# Mutating a nanobody against a 4'-phosphopantetheinyl transferase domain

The target is a 4'-phosphopantetheinyl transferase N-terminal domain-containing protein from Pseudomonadota.

Target sequence: MQKKSSSSYHAEQVLATMLPSPPFYFEICDTPKDQRALHKSELSLITGASIKRQQDFCTGRFCAHQVLEKMGYKDIPLLADQYGAPLWPSGITGSISHSGGKAAAVAVQKKTFAH

Starting nanobody, numbered sequentially like the target: QVQLVESGGGSVQAGGSLRLSCAASGKTSSIAVMGWFRQAPGKEREGVAALIRIGGITYYADSVKGRFTVSLDNAKNTVYLQMNSLKPEDTALYYCAAIKFGSRGVNLFTGYDYWGQGTQVTVSA

The two are predicted to dock like this:
Amino acid sequence: MQKKSSSSYHAEQVLATMLPSPPFYFEICDTPKDQRALHKSELSLITGASIKRQQDFCTGRFCAHQVLEKMGYKDIPLLADQYGAPLWPSGITGSISHSGGKAAAVAVQKKTFAH
Amino acid sequence: QVQLVESGGGSVQAGGSLRLSCAASGKTSSIAVMGWFRQAPGKEREGVAALIRIGGITYYADSVKGRFTVSLDNAKNTVYLQMNSLKPEDTALYYCAAIKFGSRGVNLFTGYDYWGQGTQVTVSA
């Protein structure tokens, strides 16, 4: 069983309860994706996964890339840590969820330097 | 084709609680977002709360944050609005609404495709 297929579930808990006040960015994707939606660097994250799991991952990453592009992060691979959580760009908190060949991604720019 | 039917409205004293329900029927698998709106007499309809079904991600109008909670029962295709610490200014006709998949945006209170008929909430001082 491919453990990396559960990685997006860890990230889901970051935003699972409530979105903050704007600005936040979201994308809801209803068309299943395949490996063509991934950055080259992301391909290793689905090595050995079932076809269904690959589709869920690719659809989730496609959604996340659309969100990141809205935030000014074009062509940025979204890799994962040792627990499978997405490694968002510095200063960003986000979540990726998927179900039944569809996905949602949300992200917000964190304000960490106001003192 | 999606039909939305609200229930659970009623009268309550300030400080009280009510729980609204919205049962969805028809092609419910096409629903991406479910939301609650309200319209008080003489006022424009405003968004109250919304939930993105995938992931259960919620968003609230500032006026209800901390008092209202939106939730979903996927098995029943039913969204709920738990309203606590109710105030007279919460008096309104409350509508359930839904957005189909294929939507994109940065605002969860626009672009709704389907609407219920509304359920009245009255909060007395």
């Amino acid at each position: 069983m491919q453990k990396k297929s559960s990685s997006s579930y860890h990230a889901e808990q970051v935003l699972a309860t409530m979105l903050p006040s704007p600005p936040f960015y979201f994308e809801i994707c209803d068309t299943p994706k395949d490996q063509r939606a991934l950055h080259k660097s992301e391909l290793s994250l689905i090595t050995g996964a079932s076809i269904k799991r690959q589709q869920d991952f690719c659809t989730g990453r496609f959604c996340a890339h659309q969100v990141l592009e809205k935030m000014g992060y074009k062509d940025i691979p979204l890799l994962a840590d040792q627990y499978g959580a997405p490694l968002w760009p510095s200063g960003i908190t986000g979540s990726i969820s998927h179900s039944g060949g569809k996905a949602a991604a949300v992200a917000v720019q964190k304000k960490t330097f106001a003192h | 084709q999606v039909q939305l039917v609200e229930s659970g409205g009623g009268s309550v004293q300030a400080g009280g609680s009510l729980r609204l329900s919205c049962a969805a029927s028809g092609k419910t698998s096409s629903i991406a977002v479910m939301g609650w709106f309200r319209q008080a007499p003489g006022k424009e309809r405003e968004g109250v709360a919304a939930l993105i079904r995938i992931g259960g991600i919620t968003y609230y109008a500032d006026s209800v944050k901390g008092r209202f909670t939106v939730s979903l029962d996927n098995a029943k295709n039913t969204v709920y609005l738990q309203m606590n610490s109710l105030k007279p200014e919460d008096t309104a006709l409350y509508y359930c609404a839904a957005i189909k998949f294929g939507s994109r945006g940065v605002n969860l209170f626009t672009g709704y495709d389907y609407w219920g008929q509304g359920t009245q909430v009255t909060v007395s001082a």

All structures and binding effects here are computed, not measured, and may be mistaken.

## Step 1: S103Y/G105F

With S103Y/G105F, the binder is predicted to bind less readily than the template, the best design so far, which here is the starting nanobody. In CDR3, Ser103 only grazes target Ile28, and Gly105 lies lightly against target Phe26 and Lys70. The variant has no reliable pose. Two aromatic rings may crowd the loop, but their effects cannot be separated.

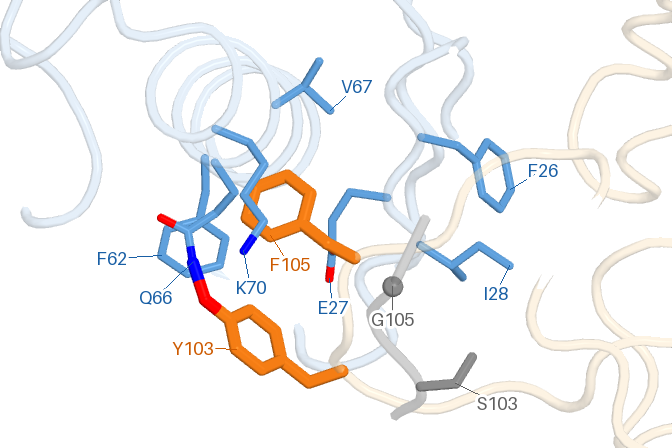
S103Y/G105F near target Phe26, Ile28 and Lys70, with old side chains gray, new ones orange and target residues blue. In every panel, a dashed line is a polar contact in that particular model; the text goes by what most predictions agree on, which may be fewer bonds.

## Step 2: T58V

For the T58V variant, predicted binding stays about the same. Thr58 in CDR2 hydrogen-bonds to the backbone of target Thr17 and pairs backbone to backbone with target Leu19. Valine, similar in shape but lacking the hydroxyl, only brushes target Met18 and Leu19. The pose shifts, and binder Ile57 leaves target Val106. These losses do not explain the unchanged outcome. The template keeps threonine.

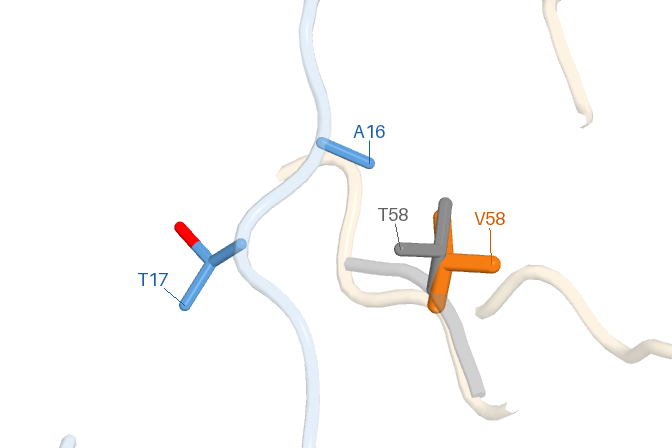
T58V beside target Ala16 and Thr17, with the old binder laid onto the new pose.

## Step 3: G102D

After G102D, the binder is expected to hold the target more loosely than the template does. Gly102 in CDR3 makes slight contact with target Asp30. The variant cannot be placed with confidence. Aspartate may repel Asp30, or the loop may simply need glycine's small size and flexibility.

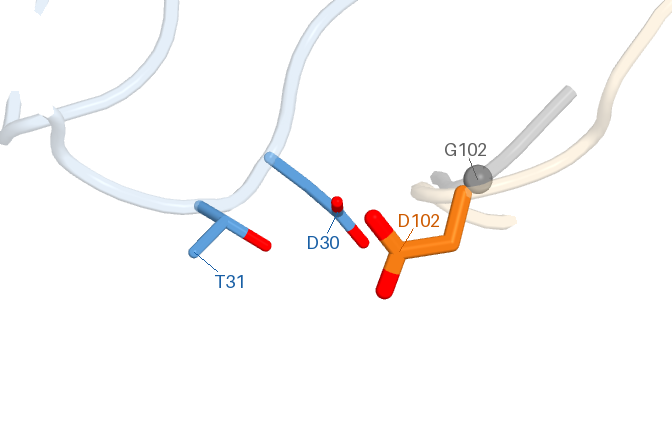
G102D near target Asp30 and Thr31, overlaid on the template's pose.

## Step 4: F101N

The prediction for F101N is worse binding. Phe101 in CDR3 rests against target Ile28, Asp30 and Lys102, whereas the asparagine variant finds no convincing pose. A small polar amide probably cannot replace the broad nonpolar face of the ring.

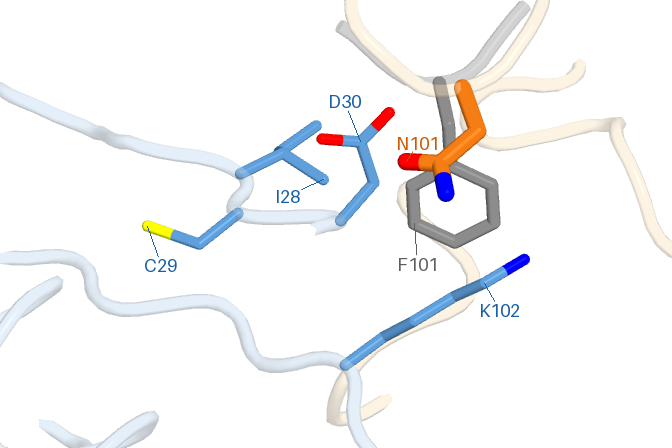
F101N among target Ile28, Asp30 and Lys102, overlaid on the template's pose.

## Step 5: G56V/G102K

Carrying G56V/G102K, the binder is predicted to bind less readily. Gly56 in CDR2 skims target Ala16, and Gly102 skims target Asp30. Lysine could in principle pair with that aspartate, yet no dependable pose emerges. Setbacks with both charges at position 102 suggest that space or flexibility matters more than charge, although Val56 could be responsible here.

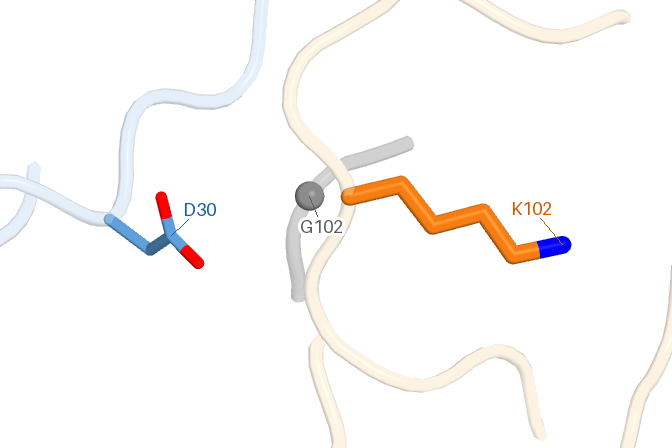
G102K beside target Asp30, overlaid on the template's pose.

## Step 6: I54D

For the I54D variant, binding probably deteriorates. Ile54 in CDR2 nestles among target Ser97, His98, Lys102, Ala103 and Ala104. With aspartate, the binder's placement is uncertain. Shielding a carboxylate from water is costly, and the nearby lysine apparently does not compensate.

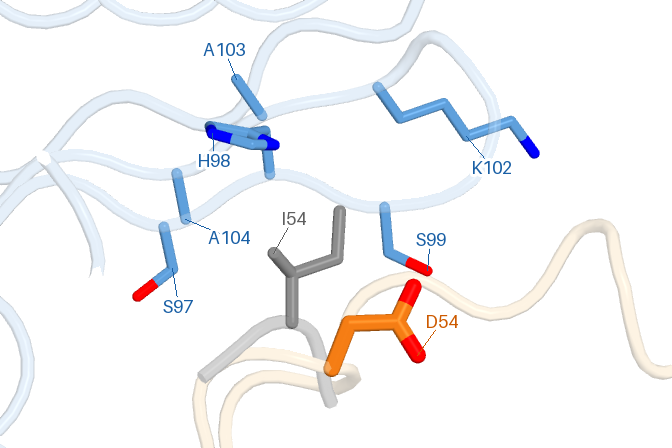
I54D among target Ser97, His98, Lys102, Ala103 and Ala104, overlaid on the template's pose.

## Step 7: G55Y/L108M

After G55Y/L108M, the modelled grip is looser than the template's. Gly55 in CDR2 just reaches target Ala16 and Ser97, while Leu108 in CDR3 lies against target Phe24 and Phe26. The variant yields no trustworthy pose. Tyrosine may be too large, or flexible methionine may fit the target's rings less well than leucine.

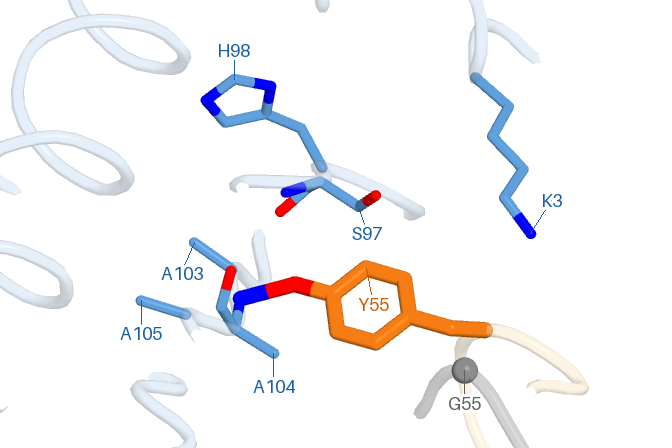
G55Y near target Ser97, His98 and Ala104.

## Step 8: A32F

A32F likely means worse binding. Ala32 in CDR1 sets its methyl group against target Ile28. Phenylalanine is also nonpolar, but this variant has no well-defined pose, suggesting that the space suits only a small side chain.

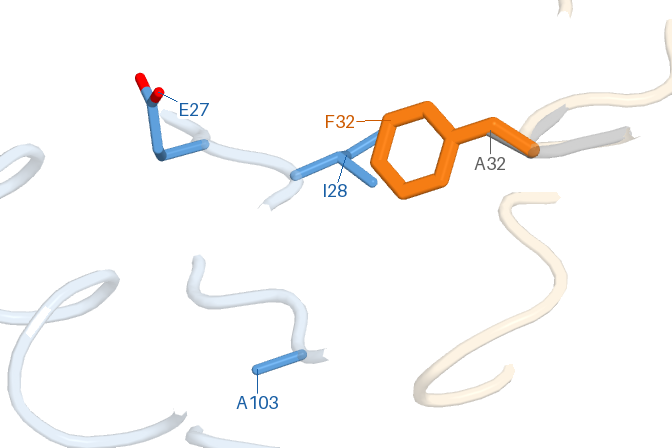
A32F near target Glu27, Ile28 and Ala103, overlaid on the template's pose.

## Step 9: T58D/L108G

With T58D/L108G, the binder is expected to bind less readily. Aspartate puts a charge where Thr58 hydrogen-bonds to the target backbone, and glycine removes the leucine side chain that covers target Phe24 and Phe26. No credible pose results. Lost hydrophobic contact is a plausible cause, but neither mutation is tested alone.

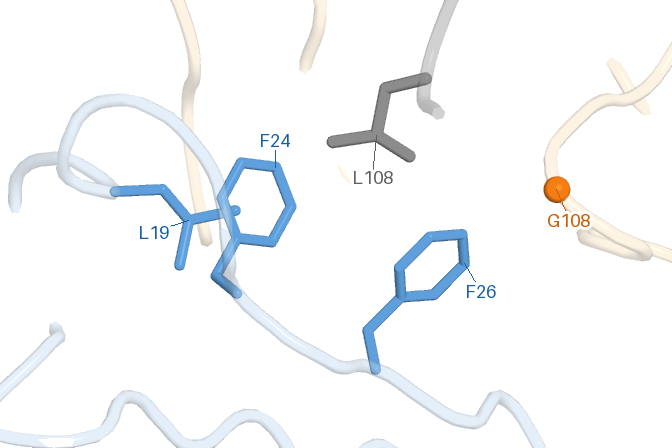
L108G near target Leu19, Phe24 and Phe26, overlaid on the template's pose.

## Step 10: R104N

For the R104N variant, binding probably improves. Arg104 in CDR3 leans on target Glu27 but brings its positive charge close to target Lys70. Neutral asparagine contacts both residues, so the gain plausibly comes from relieving repulsion in this arrangement. The variant becomes the template.

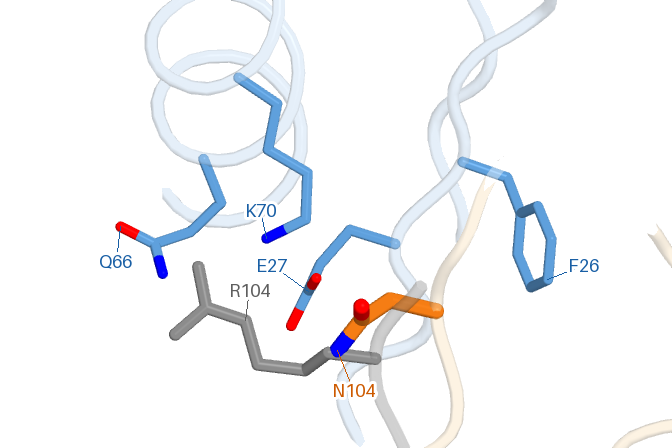
R104N near target Glu27, Gln66 and Lys70.

## Step 11: I57F/F101Y

After I57F/F101Y, the binder is predicted to hold on more tightly than the template does. Ile57 in CDR2 contacts target Leu19 and Val106; the larger phenylalanine keeps both and also reaches target Thr17 and Ser95. Tyr101 preserves the aromatic contacts with target Ile28, Asp30 and Lys102. Wider coverage by Phe57 may explain the gain, though a contribution from Tyr101 cannot be excluded. Both mutations enter the template.

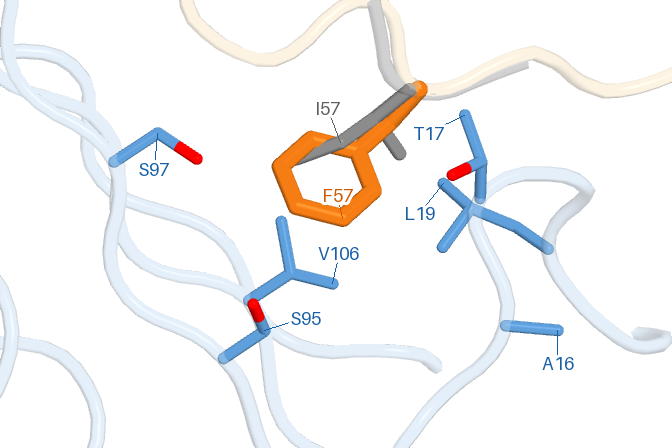
I57F among target Thr17, Leu19, Ser95 and Val106.

## Step 12: N104R/V106N

The prediction for N104R/V106N is better binding. Where Asn104 rests against target Glu27 and Lys70, the restored arginine forms a salt bridge with Glu27, without its earlier close approach to Lys70. The value of arginine thus seems to depend on where the loop places it.

There are also losses. The binder's Val106, in CDR3, pairs its backbone with target Phe24 and contacts target Tyr25, whereas Asn106 only grazes target Phe26. Backbone hydrogen bonds from binder Ser103 to target Ile28 and from binder Gly105 to target Phe26 also disappear. The salt bridge may outweigh these losses, but the contacts alone do not settle this. Both mutations are carried forward.

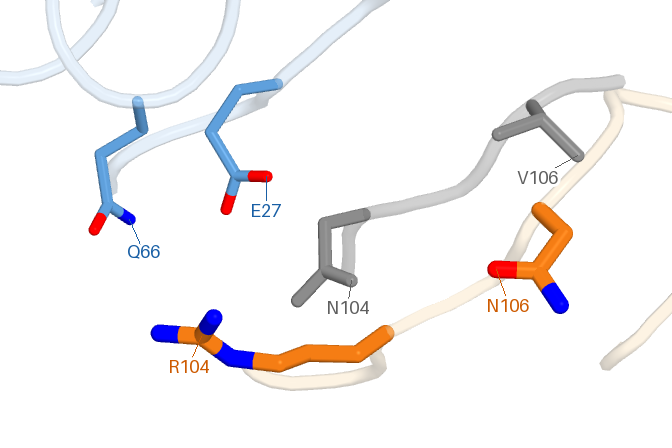
N104R/V106N with target Glu27 and Gln66, the old binder laid onto the new pose.

## Step 13: T58L/Y59G

Bearing T58L/Y59G, the binder is predicted to bind far less readily. In the template, Thr58 pairs its backbone with target Thr17 and Leu19, and Tyr59 in CDR2 spreads over target Leu19, Pro22 and Phe24. Leu58 merely brushes target Ala16 and Leu19, and Gly59 hardly reaches Leu19. Since step 2 tolerates lost hydrogen bonds at position 58, the missing ring is the stronger suspect, though it is not isolated. The template stands.

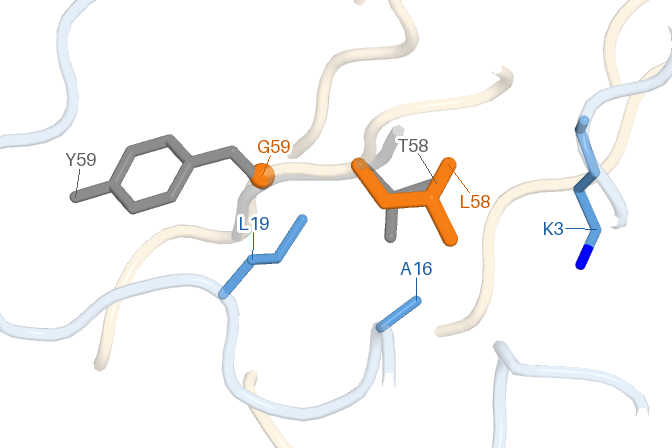
T58L/Y59G near target Ala16 and Leu19, with the old binder laid onto the new pose.

## Step 14: I52L/F57P

For the I52L/F57P variant, binding probably deteriorates sharply. Ile52 in CDR2 contacts target Phe26 and Ile28, but leucine meets target Val106 instead. Pro57 keeps only target Ser95 from the patch that phenylalanine covers.

The pose shifts, breaking the backbone bonds of binder Thr58 and separating binder Tyr59 from target Leu19. New contacts form between binder Tyr59 and target Val106 and between binder Ile99 and target Phe26, and binder Asp62 gains a salt bridge with target Lys111. These apparently do not compensate. Proline's rigid backbone may distort CDR2, although Leu52 could share the blame.

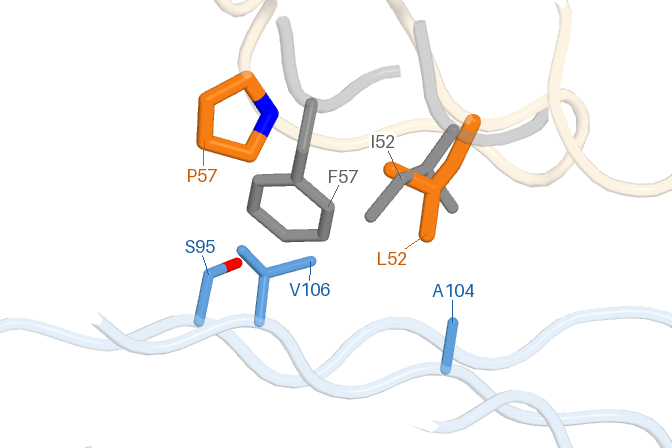
I52L/F57P near target Ser95, Ala104 and Val106, with the old binder laid onto the new pose.

## Step 15: I52P/Y59G

After I52P/Y59G, the expected hold is far looser than the template's. The mutations replace the isoleucine on target Phe26 and Ile28 and remove the ring on target Leu19, Pro22 and Phe24. The complex cannot be modelled reliably. Weakening both hydrophobic contacts while constraining the backbone probably leaves CDR2 poorly anchored.

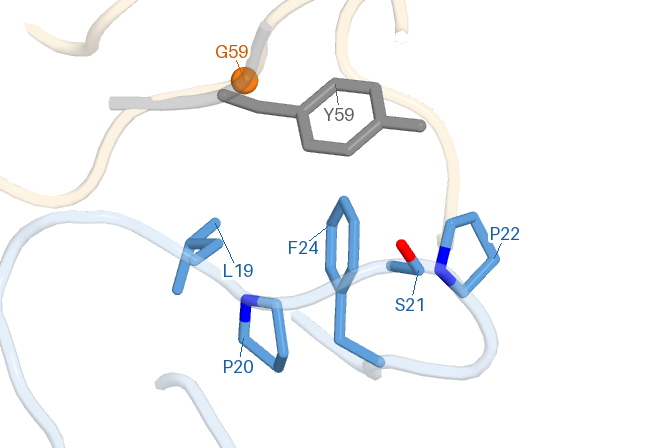
Y59G near target Leu19, Pro22 and Phe24, overlaid on the template's pose.

## Step 16: T58F/G102Y

T58F/G102Y likely means much worse binding. Phe58 retains the backbone bonds to target Thr17 and Leu19 and adds contact with target Ala16. Tyr102 grazes target Ile28, where glycine grazes target Asp30, and binder Arg104 loses its salt bridge with target Glu27. Disturbance of CDR3 by a side chain at position 102 would agree with steps 3 and 5, but Phe58 cannot be cleared. Neither mutation is kept.

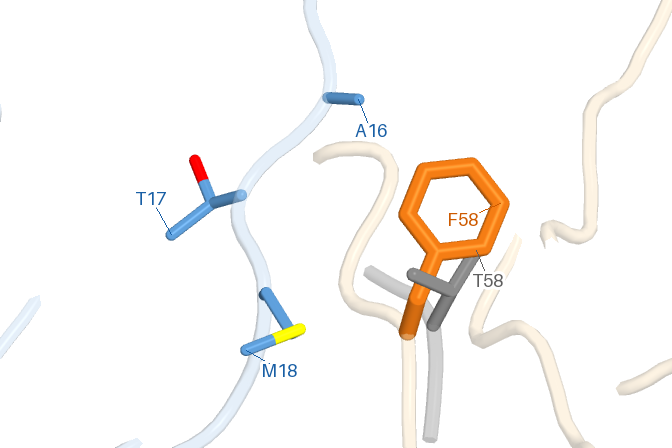
T58F beside target Ala16, Thr17 and Met18.

## The final design and what the target favors

The best design is the template from step 12, which differs from the start by I57F/F101Y/V106N. It is predicted to bind far better than the starting nanobody, and its modelled interface is moderately confident.

Final sequence: QVQLVESGGGSVQAGGSLRLSCAASGKTSSIAVMGWFRQAPGKEREGVAALIRIGGFTYYADSVKGRFTVSLDNAKNTVYLQMNSLKPEDTALYYCAAIKYGSRGNNLFTGYDYWGQGTQVTVSA

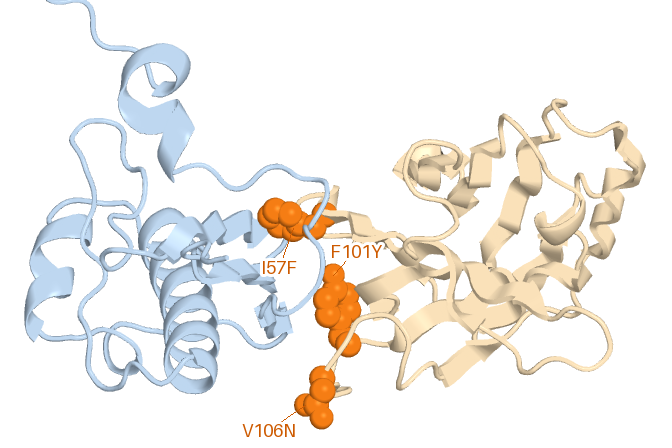
The final complex, with the target pale blue, the binder pale orange and side chains that differ from the start as orange spheres.

The predictions favor a largely hydrophobic interface carried by CDR2 and CDR3. The binder's aromatic rings suit position 57 over target Leu19 and Val106, position 59 over target Leu19, Pro22 and Phe24, and position 101 against target Ile28, Asp30 and Lys102. Its branched aliphatic residues suit position 52 on target Phe26 and Ile28, position 54 beside target His98 and Ala103, and position 108 on target Phe24 and Phe26. Support for positions 52, 57, 59 and 108 comes only from paired mutations.

Among polar contacts, the models favor binder Arg104 when it can pair with target Glu27 and stay clear of target Lys70; where the positive charges meet, neutral asparagine does better. Binder Thr58 bonds to the target backbone, although valine is tolerated there. The untested framework residues Tyr60 and Lys65 contact target Met18 and Ser21, respectively.

The predictions argue against bulk at binder position 32, a negative charge at 54, a small polar residue at 101 and replacement of Gly102. Less certainly, they discourage proline at 52 or 57, glycine at 59 or 108, and larger residues at 55, 56, 103 and 105.